# Point mutations in a minibinder against a class I methyltransferase

The target was a class I SAM-dependent methyltransferase from Alphaproteobacteria, possibly a single domain of the full protein. Its binding site combined a largely nonpolar helical face with neighbouring loops and a short stretch of strand.

Target sequence: MSYDEIGAARYDDDPEHRLPPEEVETWLAVMTALAGKERPPARVLDIGAGTGLLTVALKAAGYAVSGLEPSGPMVERALERNPALRRHDFVVGASDDAALFAAGTFDWIVSRQVLCHLVDPHRAFSAWAGWLRPGGRVLLVDGFWRASDWPAAERARQPFAAVQSARPVAEALSSVGFEILRAGPFGELNLARAGLWPGTTPRYLVAARKGTPATGG

Starting minibinder, 67 residues: MDYDKLTEAEKAALLSRVVARLRKEHGVSAEELKAAYGSPDAILEYTAADGRRRRINLKTDEDEVIE

Predicted structure:
Amino acid sequence: MSYDEIGAARYDDDPEHRLPPEEVETWLAVMTALAGKERPPARVLDIGAGTGLLTVALKAAGYAVSGLEPSGPMVERALERNPALRRHDFVVGASDDAALFAAGTFDWIVSRQVLCHLVDPHRAFSAWAGWLRPGGRVLLVDGFWRASDWPAAERARQPFAAVQSARPVAEALSSVGFEILRAGPFGELNLARAGLWPGTTPRYLVAARKGTPATGG
Amino acid sequence: MDYDKLTEAEKAALLSRVVARLRKEHGVSAEELKAAYGSPDAILEYTAADGRRRRINLKTDEDEVIE
């Protein structure tokens, strides 16, 4: 039986996956602080939308949000839990499949707990860069997971599964042409989480901007 | 272990434990702790349950009254 069928039904029972309003506020504050023109109703792609917690929160904040999620069961869970979401808000597909969206479709790309699963970050980040308009932003957030949080075979395939700093992710984004705006522990979010769920894994973020072509892109 | 030898992940975990303790033992809100957040010296200032102003320095492990 696949993880997707059972995992989707119980996904949000794990405190590590929950997204309370206090955390949503930290995401929105960072996006506002680092936006140029990318304010609501800016177009946002939520990569690895999962059960739609971040997707619905960004939609409520006034963004035009699309969710990319490889698991059909997770999308069904998202629709069951979030009446404000519609099926057409989602695309079921892999985050490194460059053909899924036209170039320049989005102003923001966000991801929550996706980086740790990437097998080929260069391929994924290259696709994401293509989907962003010139000058578009990413906000990528994940946990400082421990090596022991993963089956060994899975960890061996995932370069960001158990990072000890945000630097490897920032370096990978820079290698595909992003300018790093902020990288390191997501202190605001970690402060909020420590009060609600002591003992959950602290998070880091990398926020970056896609370069603008010199010839008037 | 010396604070300066900790990884980013280990520093973040230490800060989370201290915050959880302060919130449990002294009722400190996340809003109160925001002013100290982002300090390069990892300083947290808070009002203890007894009403006294205190400061924790994560690098030195000192927690002292500061008025």

All structures and outcomes described here were computed, and none rests on a measured affinity.

In the starting model, the binder's first helix began against target F144 and Q164 and ran toward target G195 and P198. Its second helix lay against target G187 and L191. Each round tested a mutation on the baseline, meaning the best design up to that point.

## Round 1: A9I

The binder carrying A9I was predicted to underperform the baseline by a wide margin. Binder A9, early in the first helix, had rested against target F144 and Q164, with a main-chain hydrogen bond to the Q164 backbone. With isoleucine, the binder could not be placed reliably on the target. A β-branched side chain probably did not fit where the backbones came so close, and alanine was retained.

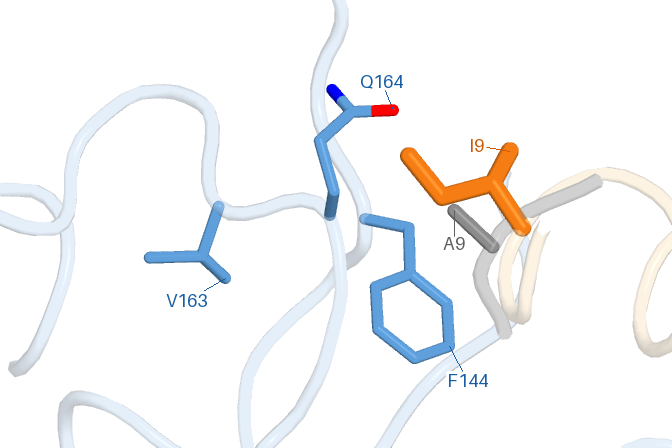
A9I is shown with the old side chain in gray, the new one in orange, and target F144, V163 and Q164 in blue. Only one of the repeated predictions is pictured each time, with dashes for its possible hydrogen bonds; a bond that most other predictions lack is treated as absent in the text.

## Round 2: K24N

The prediction for K24N was strongly affinity-enhancing. Binder K24, in the first helix, had made no persistent contact with the target, whereas asparagine grazed target G195 and P198. Elsewhere, binder T7 lost its hydrogen bond to target Q164. A short, neutral amide may have suited this uncharged surface better than lysine, although such light contact did not explain the size of the gain. K24N was carried forward.

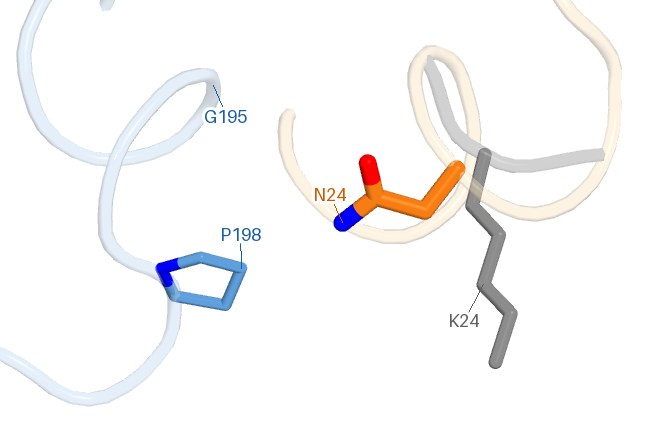
K24N is shown beside target G195 and P198.

## Round 3: R23M

Given R23M, binding was expected to be diminished. Binder R23, in the first helix, lay against target G195, and methionine did the same. The mutation removed a positive charge while preserving a long, flexible chain, but the unchanged contacts left the decline unexplained. Arginine stayed.

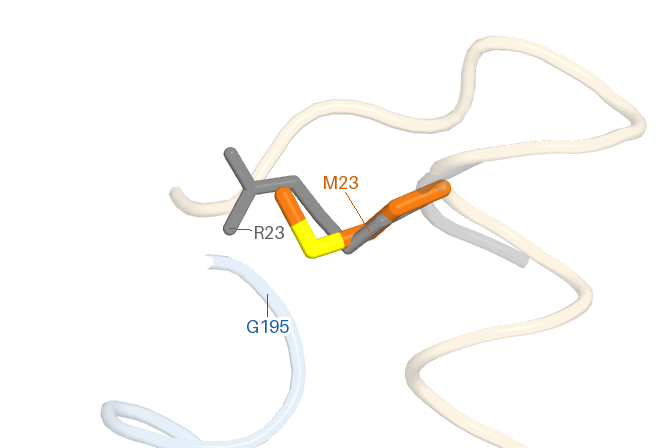
R23M is shown with target G195.

## Round 4: E8N

Against the target, the E8N form was modelled as performing far worse than the baseline. Binder E8, at the start of the first helix, had lain against target F144, S165 and P185 and formed hydrogen bonds to the backbone of Q164 and A166. The variant yielded no dependable bound arrangement. Shorter and uncharged, asparagine probably could not reproduce the reach and hydrogen bonding of glutamate. The mutation was discarded.

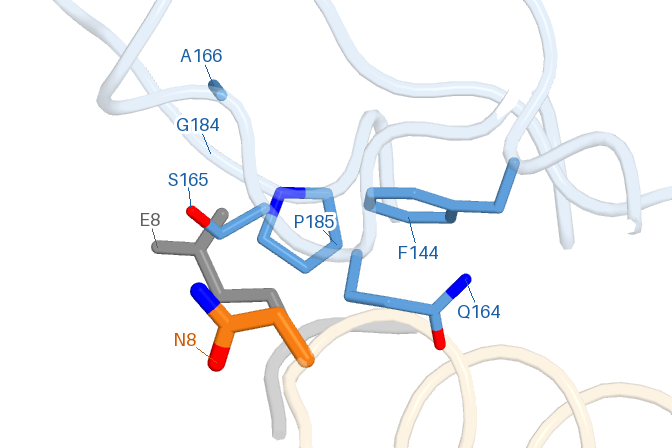
E8N is shown among target F144, Q164, S165, A166 and P185.

## Round 5: V19Y

With V19Y, the binder was predicted to bind less readily. Binder V19, in the first helix, had contacted target L191 and A194, and tyrosine kept only L191. Binder Y37 also lost its contacts with target G187 and L191, suggesting that the ring disturbed neighbouring packing.

Gains elsewhere did not compensate: binder T7 hydrogen-bonded to target Q164, binder R23 bonded to the backbone of target L191, and binder A20 met target A194. Valine was kept.

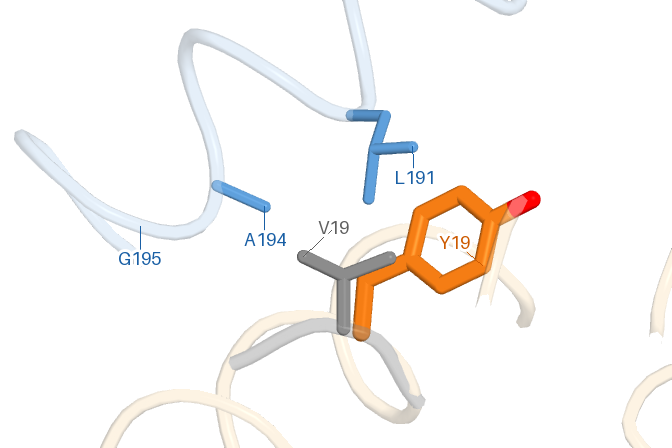
V19Y is shown with target L191, A194 and G195.

## Round 6: A30Y

Computed binding by the A30Y variant surpassed that of the baseline. Binder A30, in the second helix, had not consistently reached the target, but tyrosine settled against target E22, L191 and A192. Binder L15 also gained contact with target G187, while binder T7 came away from target Q164. The large ring plausibly covered surface that a methyl group had left exposed. A30Y joined K24N in the baseline.

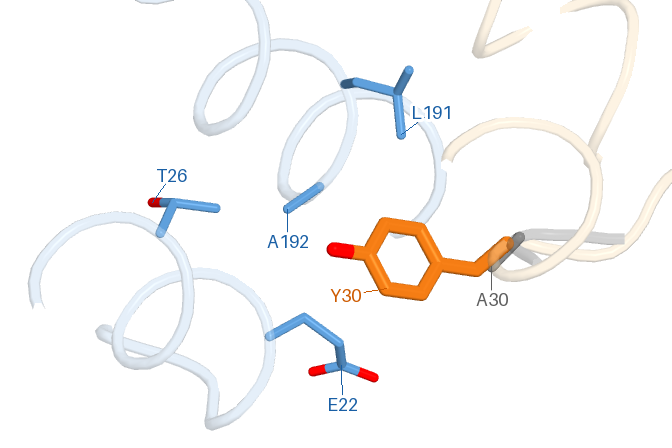
A30Y is shown with target E22, T26, L191 and A192.

## Round 7: R23M

On the K24N+A30Y background, the binder carrying R23M was predicted to roughly match the baseline. As before, either side chain lay against target G195. The contrast with round 3 suggested that the value of arginine depended on the rest of the interface, perhaps mattering less once binder Y30 was present. The mutation was not adopted.

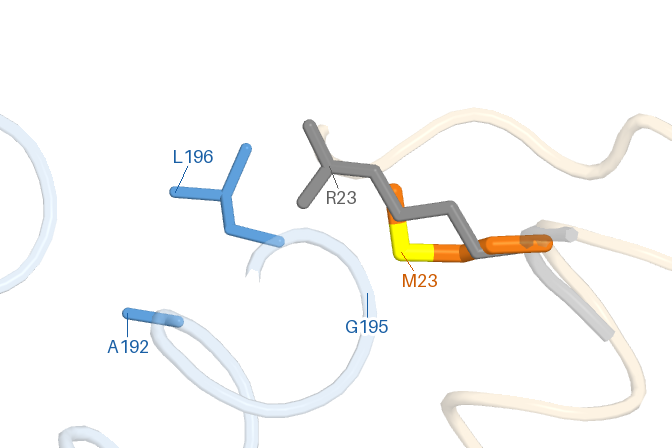
R23M is shown near target A192, G195 and L196.

## Round 8: K59L

K59L was computed to be strongly affinity-reducing. Position 59 lay in a binder loop, where neither lysine nor leucine made lasting contact with the target. Binder T7 regained its packing and hydrogen bond with target Q164, and binder L15 lost target G187. These indirect shifts did not readily explain so large a loss, though a nonpolar loop residue might have affected the binder's own conformation. Lysine was retained.

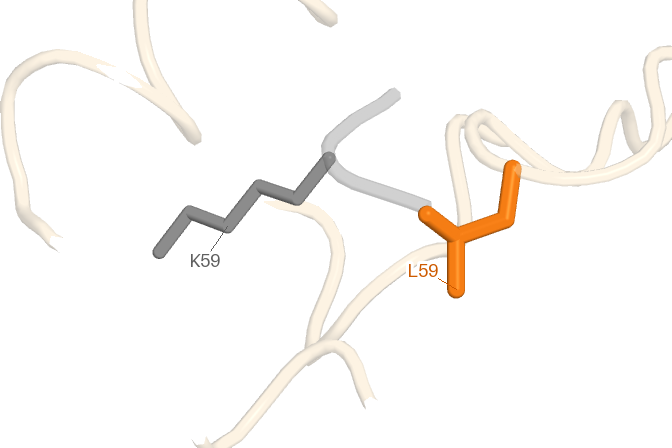
K59L is shown with the old binder overlaid on the new pose and no target residue near enough to draw.

## Round 9: L15F

Given L15F, improved binding was expected. Binder L15, in the first helix, had contacted only target G187, whereas phenylalanine extended across G187, N190 and L191. Glycine leaves an open patch on a helix, which a flat aromatic ring may have covered more fully. Binder N24 also gained a hydrogen bond to the backbone of target G195. The baseline became L15F+K24N+A30Y.

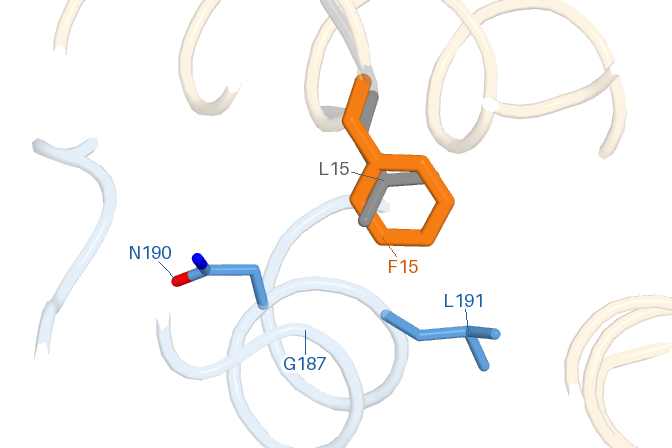
L15F is shown beside target G187, N190 and L191.

## Round 10: A13S

The A13S form performed on a par with the baseline in the predictions. At this first-helix position, alanine and serine both only brushed target P202, so the added hydroxyl probably had room but little to engage. A new hydrogen bond from binder R23 to the backbone of target L191 brought no evident benefit. Alanine stayed.

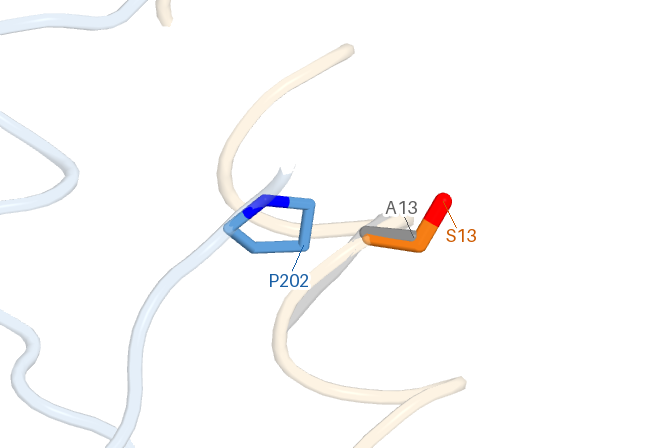
A13S is shown with target P202.

## Round 11: A12M

With A12M, the modelled binder bound the target less readily. Binder A12, in the first helix, had nestled against target F144, P185 and P202. Methionine preserved these contacts and reached target N190, but binder Y37 lost contact with target E188. The longer chain may have shifted the binder at a spot that alanine already filled adequately. The mutation was dropped.

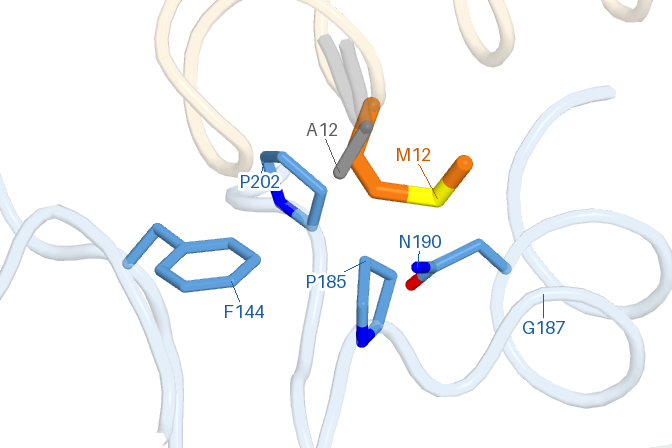
A12M is shown among target F144, P185, N190 and P202.

## Round 12: N24E

Predicted binding by the N24E variant trailed far behind that of the baseline. Binder N24 had hydrogen-bonded to the backbone of target G195, while glutamate found no stable partner. An amide can donate a hydrogen bond to a backbone carbonyl, which a carboxylate cannot. Since lysine had also fared much worse here, the position appeared to favor a short, neutral polar group over either charged residue. Asparagine was kept.

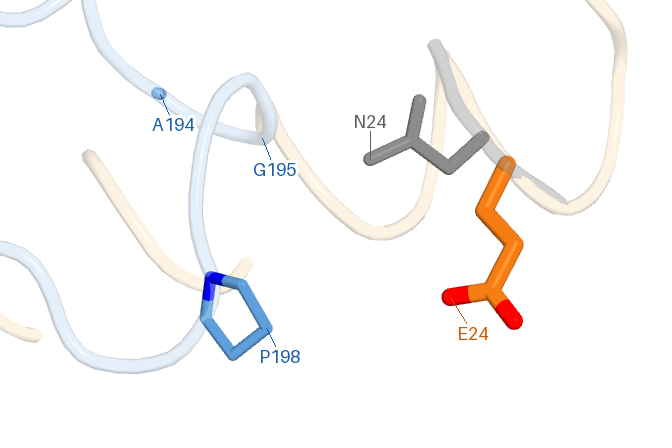
N24E is shown near target A194, G195 and P198.

## Round 13: A20Y

The binder carrying A20Y approximately matched the baseline in computed binding. Binder A20, in the first helix, had contacted target P198, and tyrosine added A194, G195 and W197. There was evidently room for a ring, but the contacts did not reveal why the broader footprint brought no advantage. The baseline was unchanged.

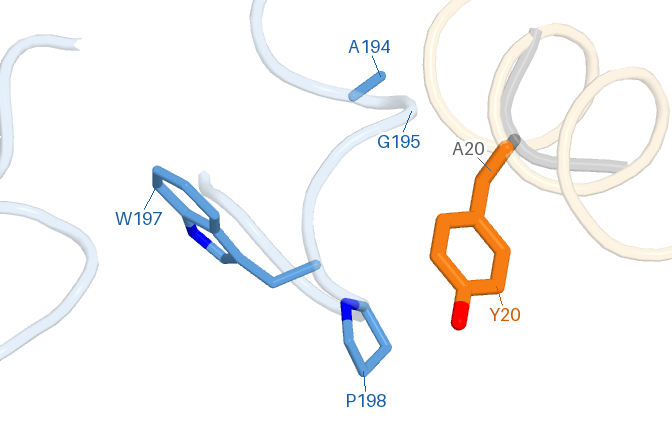
A20Y is shown with target A194, G195, W197 and P198.

## Round 14: V19W

The prediction for V19W was sharply affinity-reducing. Tryptophan kept valine's contact with target L191 but exchanged A194 for N190. Meanwhile, binder A12 lost target P185, and binder F15 lost target G187 and N190. As with tyrosine in round 5, a bulky ring at this position seemed to pry other binder residues off the surface. Valine remained.

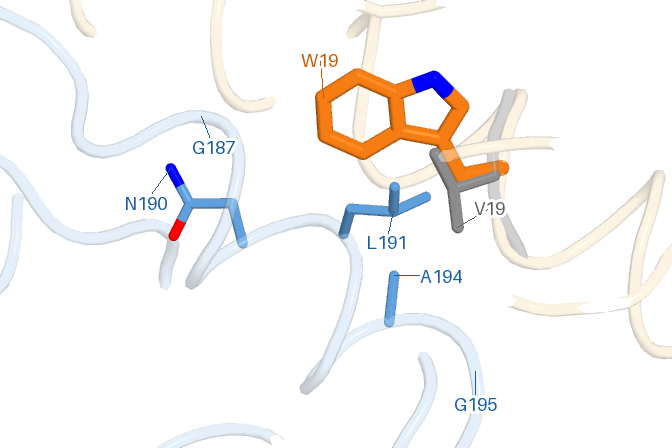
V19W is shown among target G187, N190, L191 and A194.

## Round 15: R23Q

Given R23Q, binding was expected to be essentially unaltered. Where arginine had rested against target G195, glutamine hydrogen-bonded to its backbone, and binder A20 gained contact with target A194. Together with round 7, this suggested that a positive charge at position 23 was dispensable in designs containing Y30. R23Q was not carried forward.

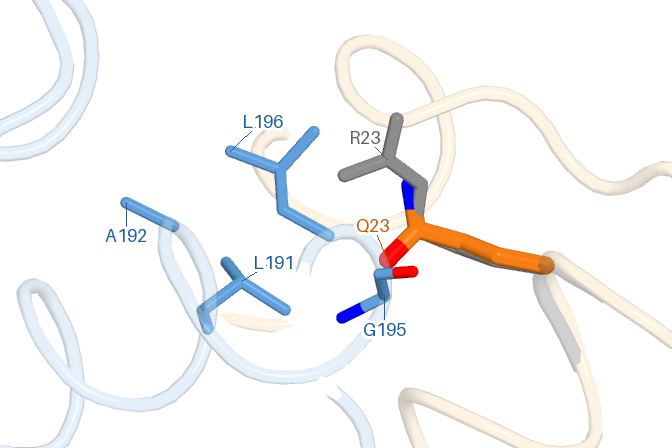
R23Q is shown with target L191, A192, G195 and L196.

## Round 16: Y37I

Against the target, the Y37I form was predicted to perform worse than the baseline. Binder Y37, in the second helix, had spanned target G187, E188 and L191, whereas isoleucine only skimmed L191. The hydrogen bond from binder N24 to target G195 also disappeared. Hydrophobic character alone apparently could not replace the reach and flat face of the ring. Tyrosine was retained.

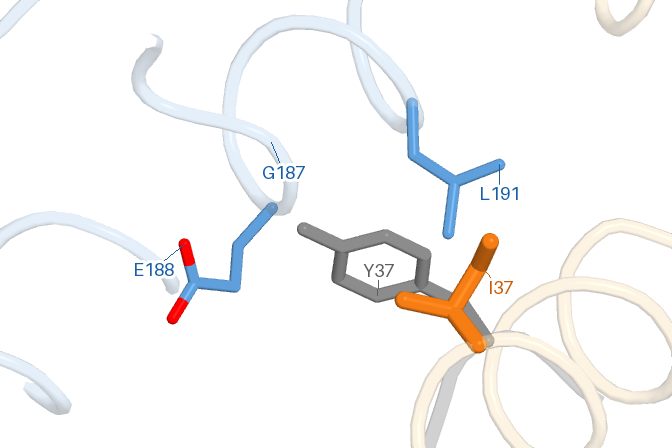
Y37I is shown beside target G187, E188 and L191.

## Round 17: K34L

With K34L, the binder was computed to bind far less readily. Binder K34, in the second helix, had made only glancing contact with target L191, while leucine sat against both E188 and L191. The added packing did not account for the loss. Removing a positive charge near acidic E188 may have contributed, although no salt bridge had been seen. Lysine stayed.

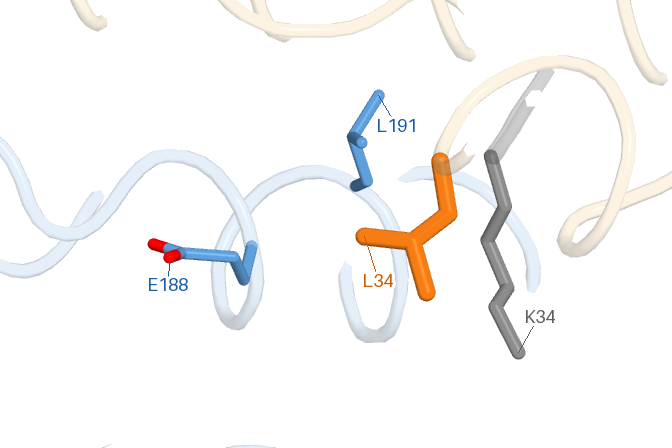
K34L is shown with target E188 and L191.

## The L15F+K24N+A30Y design

The best design overall was L15F+K24N+A30Y. It was predicted to bind far better than the starting minibinder, and its interface was modelled with confidence.

Final sequence: MDYDKLTEAEKAALFSRVVARLRNEHGVSYEELKAAYGSPDAILEYTAADGRRRRINLKTDEDEVIE

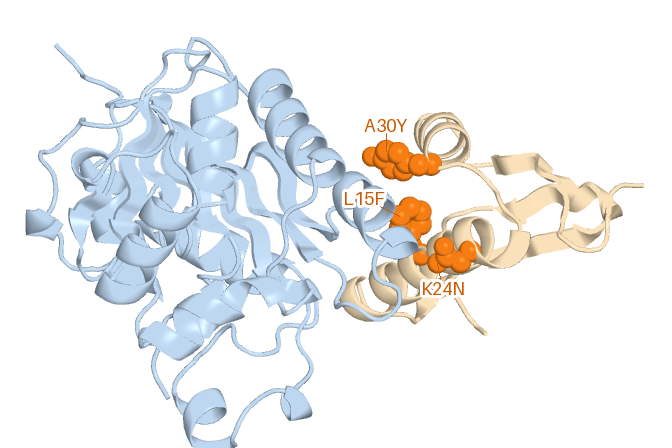
The whole final complex is shown with the target in pale blue, the binder in pale orange, and the side chains that differ from the start as orange spheres.

## What the predictions favored against this target

At the target loops around F144 and Q164, the predictions favored a close approach by the binder's first helix. Binder E8 supplied packing and hydrogen bonds to the target backbone, and small side chains were preferred at binder positions 9 and 12.

Around target L191, they favored a hydrophobic and aromatic cluster of binder F15, V19, Y30, L33 and Y37, although L33 was never varied. Rings did better at positions 15, 30 and 37, while compact valine did better at 19. Near target G195, neutral asparagine was preferred at binder position 24. Binder positions 13 and 20 tolerated the mutations tried, as did 23 once Y30 was present.

The predictions argued against added bulk at binder positions 9, 12 and 19, asparagine at 8, lysine or glutamate at 24, and leucine in place of K34 or K59, even though those lysines made little or no contact. Extra contact alone was a poor guide, since the side chains that improved predicted binding reached new surface while leaving the existing packing around target L191 intact.